Side-chain substitutions in a nanobody against a BMC domain-containing protein

The site on this BMC domain-containing protein mixes exposed aliphatic and aromatic side chains with acidic and basic ones, spread over helices and strands. A binder has to cover the nonpolar surface while leaving the nearby charges and backbone groups with either a partner or access to water.

Target sequence: MGKSYGFIEIPSTSAAITALDIMLKTADVEFVTWEKKLGGRLVTVVIQGTVSAVTEAVEAASQKSIKDIVAKAIIANPHEEIVKMVELSASRL

Starting nanobody (VHH) sequence: QLQLVESGGGLVQAGGSMRLSCAASRNVENFLLGWHRQAPGKQRELVAKIFKEHPRYADSVKGRFTISRDNTKNTVYLQMNSLKVEDTAVYYCAAFDFETVETYWGQGTQVTVSS

Modelled complex:
């Protein structure tokens, strides 16, 4: 695919929704999936795009978030097993 | 609980236009909203989705279809232009609730494009 994933973990649902909006405004990226853990106190948002677009989007969301970001990651050209995991999550949407 | 009701489907000639509406029973401002379709003998496929003011489209409909929303009416729309026979399908409205991680579906509306 040549596409990259961006991951951002945020400690509330409302902050994660805002972060997704920021990421979509910032760069040409697409929402992929959403994982909610710990009763909603930890939300993971996954986006995809080129490595440069995903990086720009994740950094913007990190800088503009009203809550401290728990974790962030960029995975360029993800391994097939990572793609399978992400797609399984996305299929439940 | 969220209920979605589609309307606007019917019969249209190829090259024509049609607008689908989907009314939600409550506020869906923070939901991911979308339209899917299922043609006879095929799997359901995404047509368009919208989060806030950010639409995305399947390649097969880009430039011909437009998704939009009116939050004051809790309604999402699909404007379909330059319709083709291959657009014939049952069209389903979908709403994804980020809070519950659940997707709600409408009952579907038939769109038939005749040549």
């Amino acid at each position: 695919m040549g596409k990259s994933y961006g991951f951002i973990e945020i400690p509330s649902t409302s902050a994660a929704i805002t972060a997704l909006d920021i990421m979509l405004k910032t760069a040409d990226v697409e929402f992929v999936t959403w994982e909610k853990k710990l009763g909603g106190r930890l939300v993971t948002v996954v986006i995809q795009g080129t490595v440069s677009a995903v990086t720009e989007a994740v950094e913007a969301a990190s800088q503009k978030s009203i809550k401290d970001i728990v974790a962030k990651a960029i995975i360029a050209n993800p391994h097939e097993e990572i793609v399978k995991m992400v797609e399984l999550s996305a299929s439940r949407l | 609980q969220l209920q979605l009701v589609e309307s606007g489907g019917g019969l249209v000639q190829a090259g024509g236009s049609m607008r689908l509406s989907c009314a939600a029973s409550r506020n869906v401002e923070n939901f991911l909203l979308g339209w899917h379709r299922q043609a006879p003998g095929k799997q359901r496929e995404l047509v368009a989705k919208i989060f806030k003011e950010h639409p995305r489209y399947a390649d097969s409909v880009k430039g011909r279809f437009t998704i939009s929303r009116d939050n004051t009416k809790n309604t999402v729309y699909l404007q379909m232009n330059s319709l083709k026979v291959e657009d014939t399908a049952v069209y389903y409205c979908a709403a994804f609730d980020f809070e519950t991680v659940e997707t709600y579906w409408g009952q579907g509306t038939q769109v038939t494009v005749s040549s």

All structures and outcomes described here are computed predictions, and no binding has been measured. Residues are numbered sequentially along each chain, not by an antibody scheme.

In the starting complex, the binder's CDR2 lies against the target helix bearing I17, L20, D21, L24 and K25, and reaches target residues D28 to F31. CDR3 meets the same helix along with target T13, F31, W34, K36 and L93, while CDR1 touches target F31. Each design is made from the best one so far, called the baseline, and compared with it. The starting nanobody is the first baseline.

Design 1. Per the model, F98S probably impairs recognition of the target. In the baseline, F98 of CDR3 rests against target I17, L20, F31 and W34, and its backbone hydrogen-bonds to W34. The variant cannot be placed reliably, so its contacts are unknown. Serine retains the backbone groups, but its small polar side chain presumably leaves this hydrophobic patch uncovered.

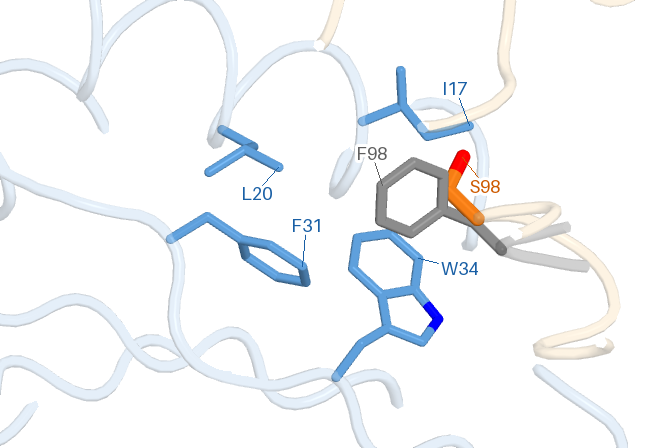
F98S laid onto the baseline pose near target I17, L20, F31 and W34, with the old side chain in gray, the new one in orange and target residues in blue. Throughout, dashed lines are the polar contacts of just the one model drawn; a bond that most other predictions lack is treated as absent in the text.

Design 2. On a computed assessment, E99D seems to hurt binding. E99 of CDR3 lies against target T13 and makes a backbone hydrogen bond to target K36. Aspartate keeps the charge but is one methylene shorter, which suggests that reach or loop geometry matters here. The model offers no dependable arrangement of the variant against which to check this.

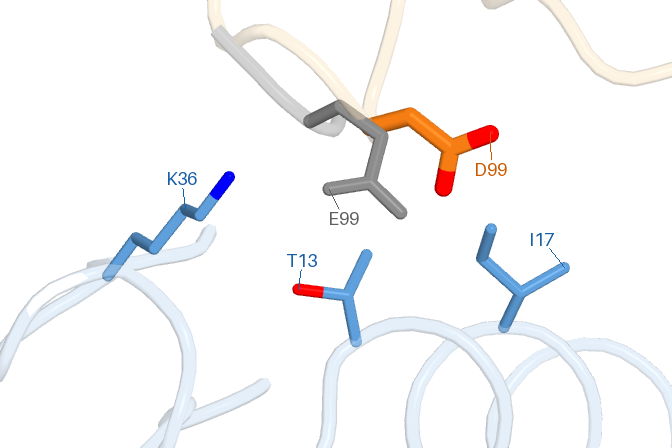
E99D with target T13, I17 and K36.

Design 3. Introducing F51V and R56K into the binder sharply lowers its predicted affinity for the target. Both positions are in CDR2: F51 covers target I17, L20, D21 and L24, while R56 forms a salt bridge with target D28 and a hydrogen bond to the backbone of target V29. Valine offers less surface than phenylalanine, and lysine has fewer hydrogen-bond donors than arginine. Either could matter, but the complex is poorly defined and the effects cannot be separated.

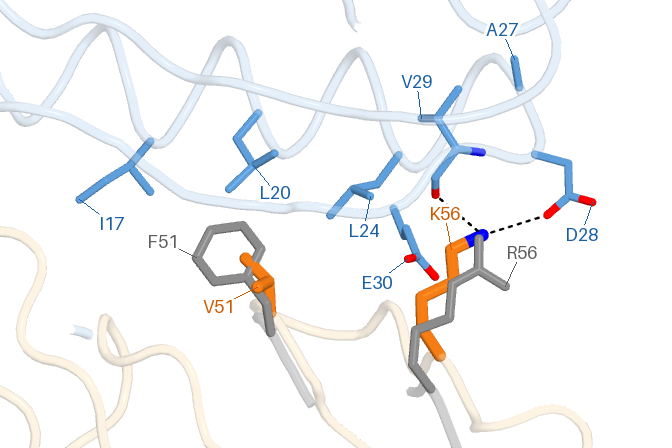
F51V and R56K with target I17, L20, L24, D28 and V29.

Design 4. Carrying F51I and E99D, the binder forms a modelled interaction with the target that is far weaker than that of the baseline. No trustworthy contacts emerge to compare with those of F51 on the target helix or E99 at target T13 and K36. Because E99D alone is less damaging, F51I probably adds to the loss. Isoleucine is hydrophobic, but its branched shape may be a poor replacement for a flat ring.

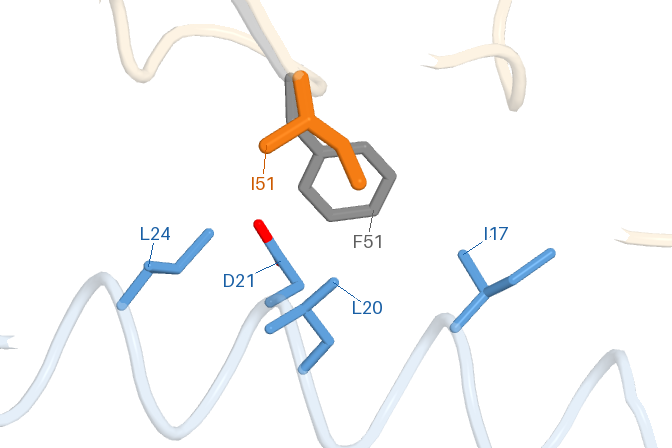
F51I with target I17, L20, D21 and L24.

Design 5. Binding to the target under E99L is predicted to be severely impaired. The binder's position becomes uncertain, so it is unclear whether leucine can keep the glutamate's contacts with target T13 and K36. Taken with E99D, the result suggests that both length and polarity count at this CDR3 position. A general attraction to target K36 is plausible, although the baseline shows no salt bridge there.

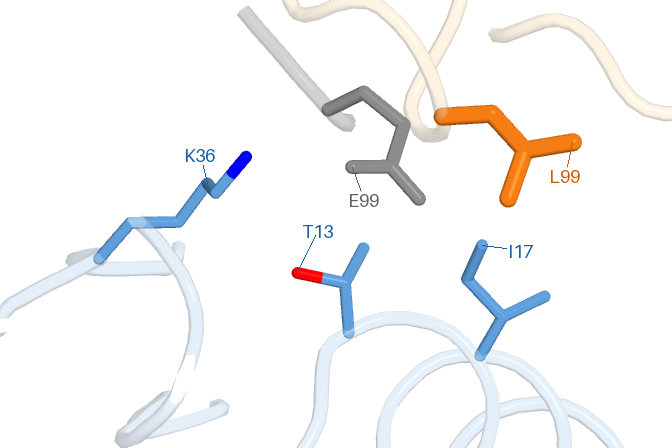
E99L with target T13, I17 and K36.

Design 6. Per the model, N30L together with K49H probably enhances recognition of the target. Position 30 in CDR1 makes no persistent target contact as either residue. In CDR2, H49 gives up the lysine's salt bridge with target E30, keeps the hydrogen bond to the backbone of target F31, and now also lies against that residue. Elsewhere, binder R56 takes up a salt bridge with target E30, binder K52 gains one with target D21, and binder L32 reaches target L93. Binder F51 loses contact with target I17 and D21, and binder H54 loses its hydrogen bond to D21. The gain may come from this rearrangement, but neither substitution is tested alone. Both are carried forward in the new baseline.

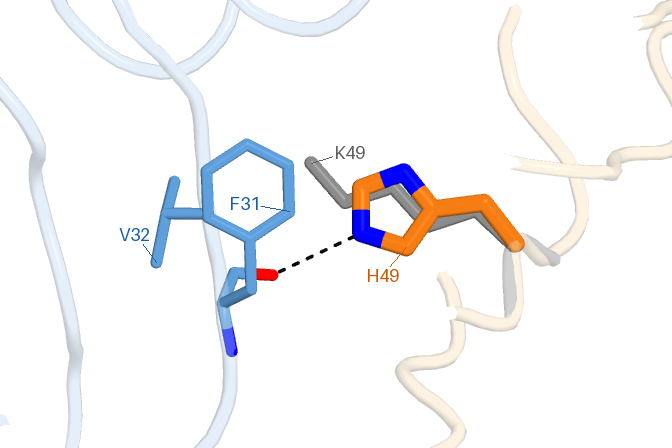
K49H with target F31 and V32, the previous binder laid onto the new pose.

Design 7. In the prediction, F98I seems to hurt binding badly. F98 in the current baseline contacts target I17, F31 and W34, whereas the isoleucine variant has no well-defined placement. Since both serine and isoleucine fall short, hydrophobicity alone appears insufficient, and the target's aromatic residues probably pair better with a broad ring.

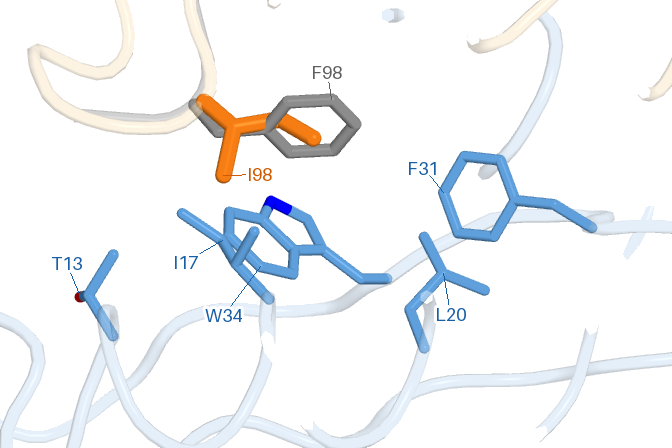
F98I laid onto the baseline pose, with target T13, I17, L20, F31 and W34.

Design 8. Introducing L32W and H49V into the binder greatly lowers its computed affinity. L32 of CDR1 touches target F31 and L93, and H49 of CDR2 engages F31 through both packing and a hydrogen bond. Tryptophan may crowd this region, and the valine side chain cannot form hydrogen bonds. With simultaneous changes and no reliable structure, the loss cannot be assigned to either.

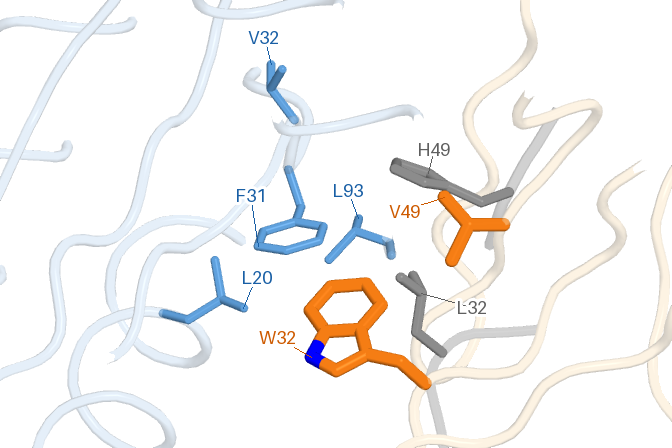
L32W and H49V with target L20, F31, V32 and L93.

Design 9. Carrying R56L, the binder is expected to interact with the target more weakly than the baseline does. R56 of CDR2 lies along target E30 and V32, forms salt bridges with target E30 and E87, and hydrogen-bonds to target Q48. Leucine still touches E30, V32 and Q48 but makes none of the polar bonds. Binder D59 also loses its salt bridge with target K3 and comes close to the like charge of E87. Binder H36 gains contact with target S91, while binder L32 parts from target L93. The likely cost is the removal of a positive charge from an acidic patch.

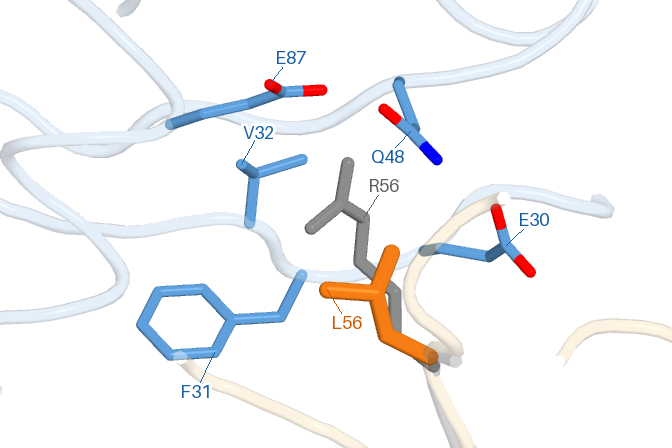
R56L with target E30, F31, V32, Q48 and E87.

Design 10. Predicted binding to the target under H54F is improved. H54 of CDR2 contacts only target L24 in the baseline, having lost its hydrogen bond in design 6, whereas phenylalanine covers both L24 and K25. A nonpolar ring plausibly suits the leucine and the aliphatic stem of the lysine better than an imidazole does. In addition, binder framework residue H36 meets target S91, and binder T103 gains a hydrogen bond to the backbone of target R92. H54F joins N30L and K49H in the baseline.

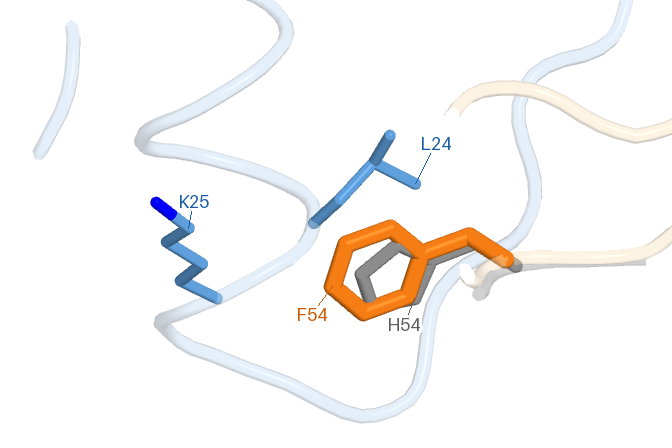
H54F with target L24 and K25.

Design 11. Per the model, F51E with R56E probably impairs recognition of the target severely. Binder F51 sits on target L20 and L24, and binder R56 pairs with target E30 and E87. The variant's geometry is unresolved, but the baseline arrangement would put one new carboxylate against leucines and the other among acids. Both are chemically unfavorable, and their shares of the loss are unknown.

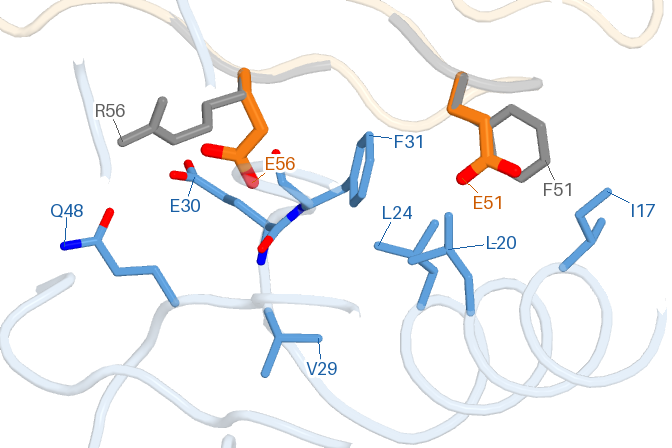
F51E and R56E laid onto the baseline pose, with target residues including L20, L24, E30 and Q48.

Design 12. As modelled, H49Y seems to hurt binding greatly. Binder H49 fits against target F31 and hydrogen-bonds to its backbone, and no credible docking is found with tyrosine in its place. Tyrosine is also aromatic and able to donate a hydrogen bond, but its donor lies farther out on a larger ring, which may not fit so close to the target strand.

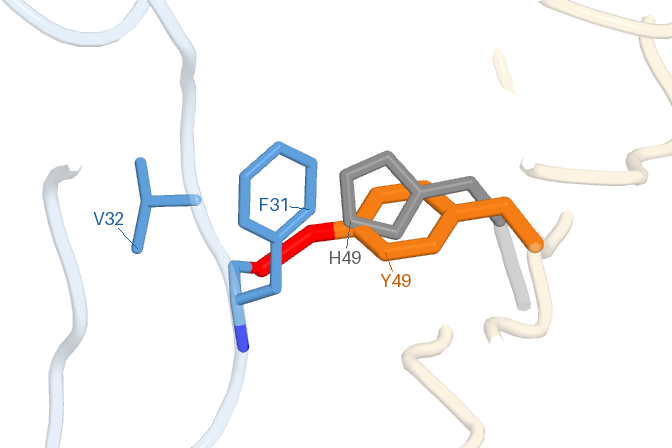
H49Y with target F31 and V32.

Design 13. Introducing F51Y into the binder steeply lowers its expected affinity. The substitution adds only a hydroxyl to the CDR2 ring that contacts target L20 and L24, yet the model no longer settles on a binding mode. The hydroxyl may clash or be buried without a partner. If so, this position needs a fully nonpolar ring.

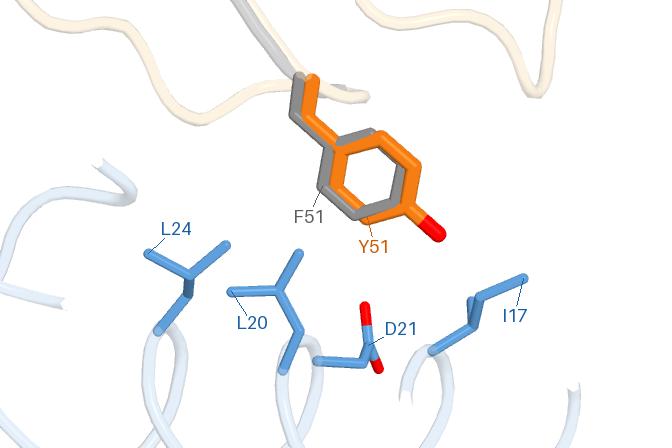
F51Y with target I17, L20, D21 and L24.

Design 14. Carrying K52L, the binder forms a predicted interaction that is much weaker than that of the baseline. K52 of CDR2 makes a salt bridge with target D21, although it also lies near the positive charge of target K25. Leucine only grazes D21, and the hydrogen bond from binder T103 to the backbone of target R92 disappears. The salt bridge appears to be worth more than relief from the neighboring repulsion.

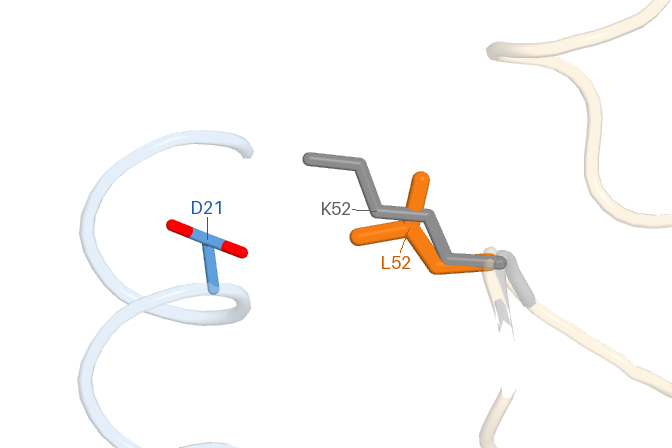
K52L with target D21.

Design 15. Computed binding to the target under F54T and E99L is heavily impaired. In the baseline, binder F54 covers target L24 and K25, and the backbone of binder E99 bonds to target K36. The variant's contacts cannot be established. Threonine would probably cover less of the helix, but E99L alone causes a large loss in design 5, so the effect of F54T remains open.

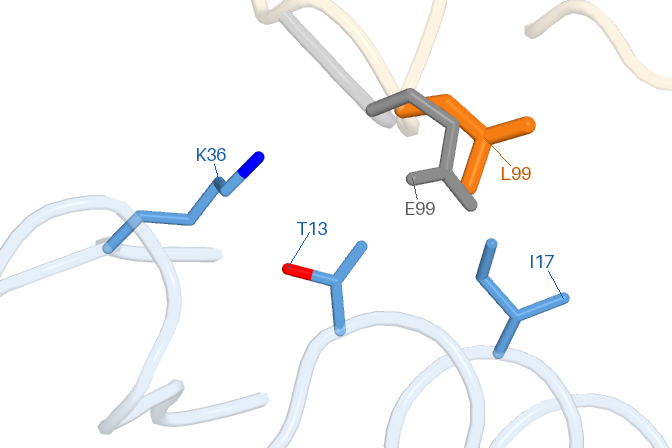
E99L with target T13, I17 and K36.

Design 16. Per the model, P55L probably causes a large loss in recognition of the target. P55 of CDR2 has only marginal contact with target E30, and the variant is not placed with any certainty, so the contacts do not explain the result. One possibility is that proline restrains the backbone and thereby orients its neighbors in the binder, F54 and R56.

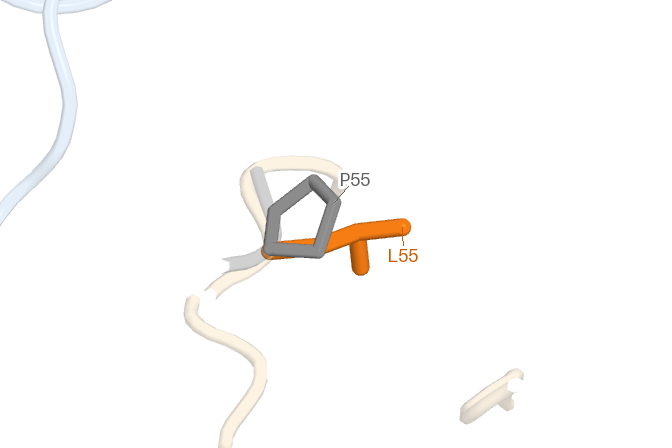
P55L, with no target residue near enough to be drawn.

Design 17. On the computed evidence, F54H with R56K seems to hurt binding severely. The first substitution restores the histidine that contacts target L24 but not K25, and the second alters the side chain that links target E30, E87 and Q48. The sequence differs from design 6 only by R56K, yet unlike that design it yields no dependable complex. This suggests that lysine's charge cannot replace the reach and hydrogen bonding of arginine.

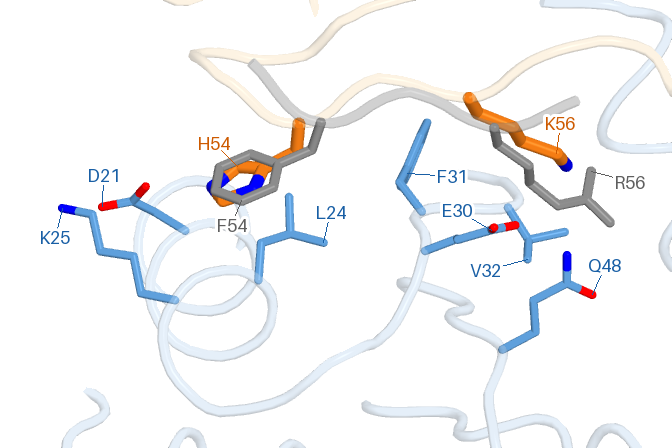
F54H and R56K with target residues including L24, K25, E30, V32 and Q48.

Design 18. Introducing F54M and R56F into the binder sharply lowers its modelled affinity. Methionine puts a flexible chain in place of the ring on target L24 and K25, and phenylalanine cannot make the arginine's polar bonds to target E30, E87 and Q48. The new contacts are undetermined. The loss is consistent with that from R56L, but it does not show whether F54M alone would be tolerated.

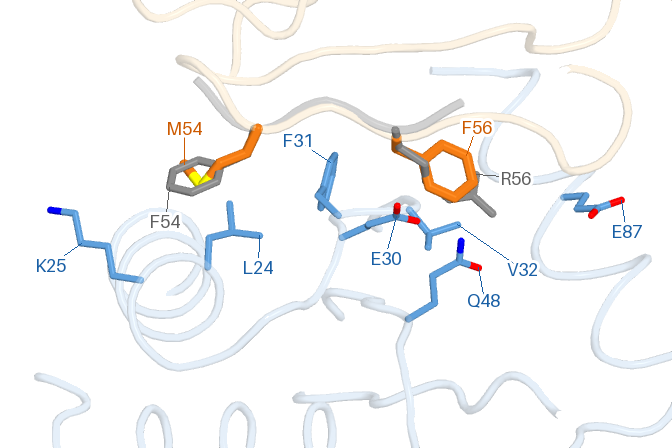
F54M and R56F with target residues including L24, K25, E30, Q48 and E87.

The best design overall is design 10, which carries N30L, K49H and H54F. It is predicted to be far better than the starting nanobody, and its interface is modelled with moderate confidence.

Final sequence: QLQLVESGGGLVQAGGSMRLSCAASRNVELFLLGWHRQAPGKQRELVAHIFKEFPRYADSVKGRFTISRDNTKNTVYLQMNSLKVEDTAVYYCAAFDFETVETYWGQGTQVTVSS

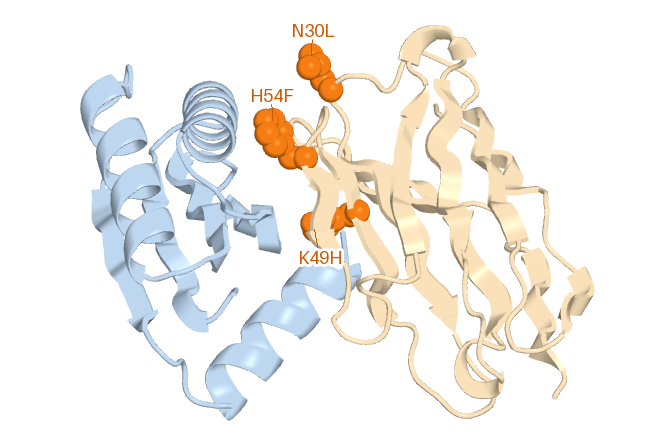
The whole final complex, with the target in pale blue, the binder in pale orange and the side chains that differ from the start as orange spheres.

For this target, the predictions favor a binder that lays nonpolar rings over the hydrophobic surface: F51 on target L20 and L24, F54 on target L24 and K25, and F98 on target I17, F31 and W34. Around these rings they favor specific polar partners, namely lysine at binder position 52 for target D21 and arginine at 56 for target E30, E87 and Q48. Histidine at 49, introduced together with leucine at 30, suits target F31 and its backbone. Proline at 55 and glutamate at 99 are also preferred, although their contacts reveal little about why. Binder L32, H36, F96, V101 and T103 complete the interface, mainly around target W34, K36 and S91 to L93, but none is varied alone.

The predictions disfavor serine or isoleucine at binder position 98, tyrosine at 49 or 51, and replacing the charged residues at 52, 56 or 99 with leucine. Even conservative substitutions such as E99D, F51Y and probably R56K are costly in the model, so this site appears to need side chains matched in length and shape as well as in chemical class.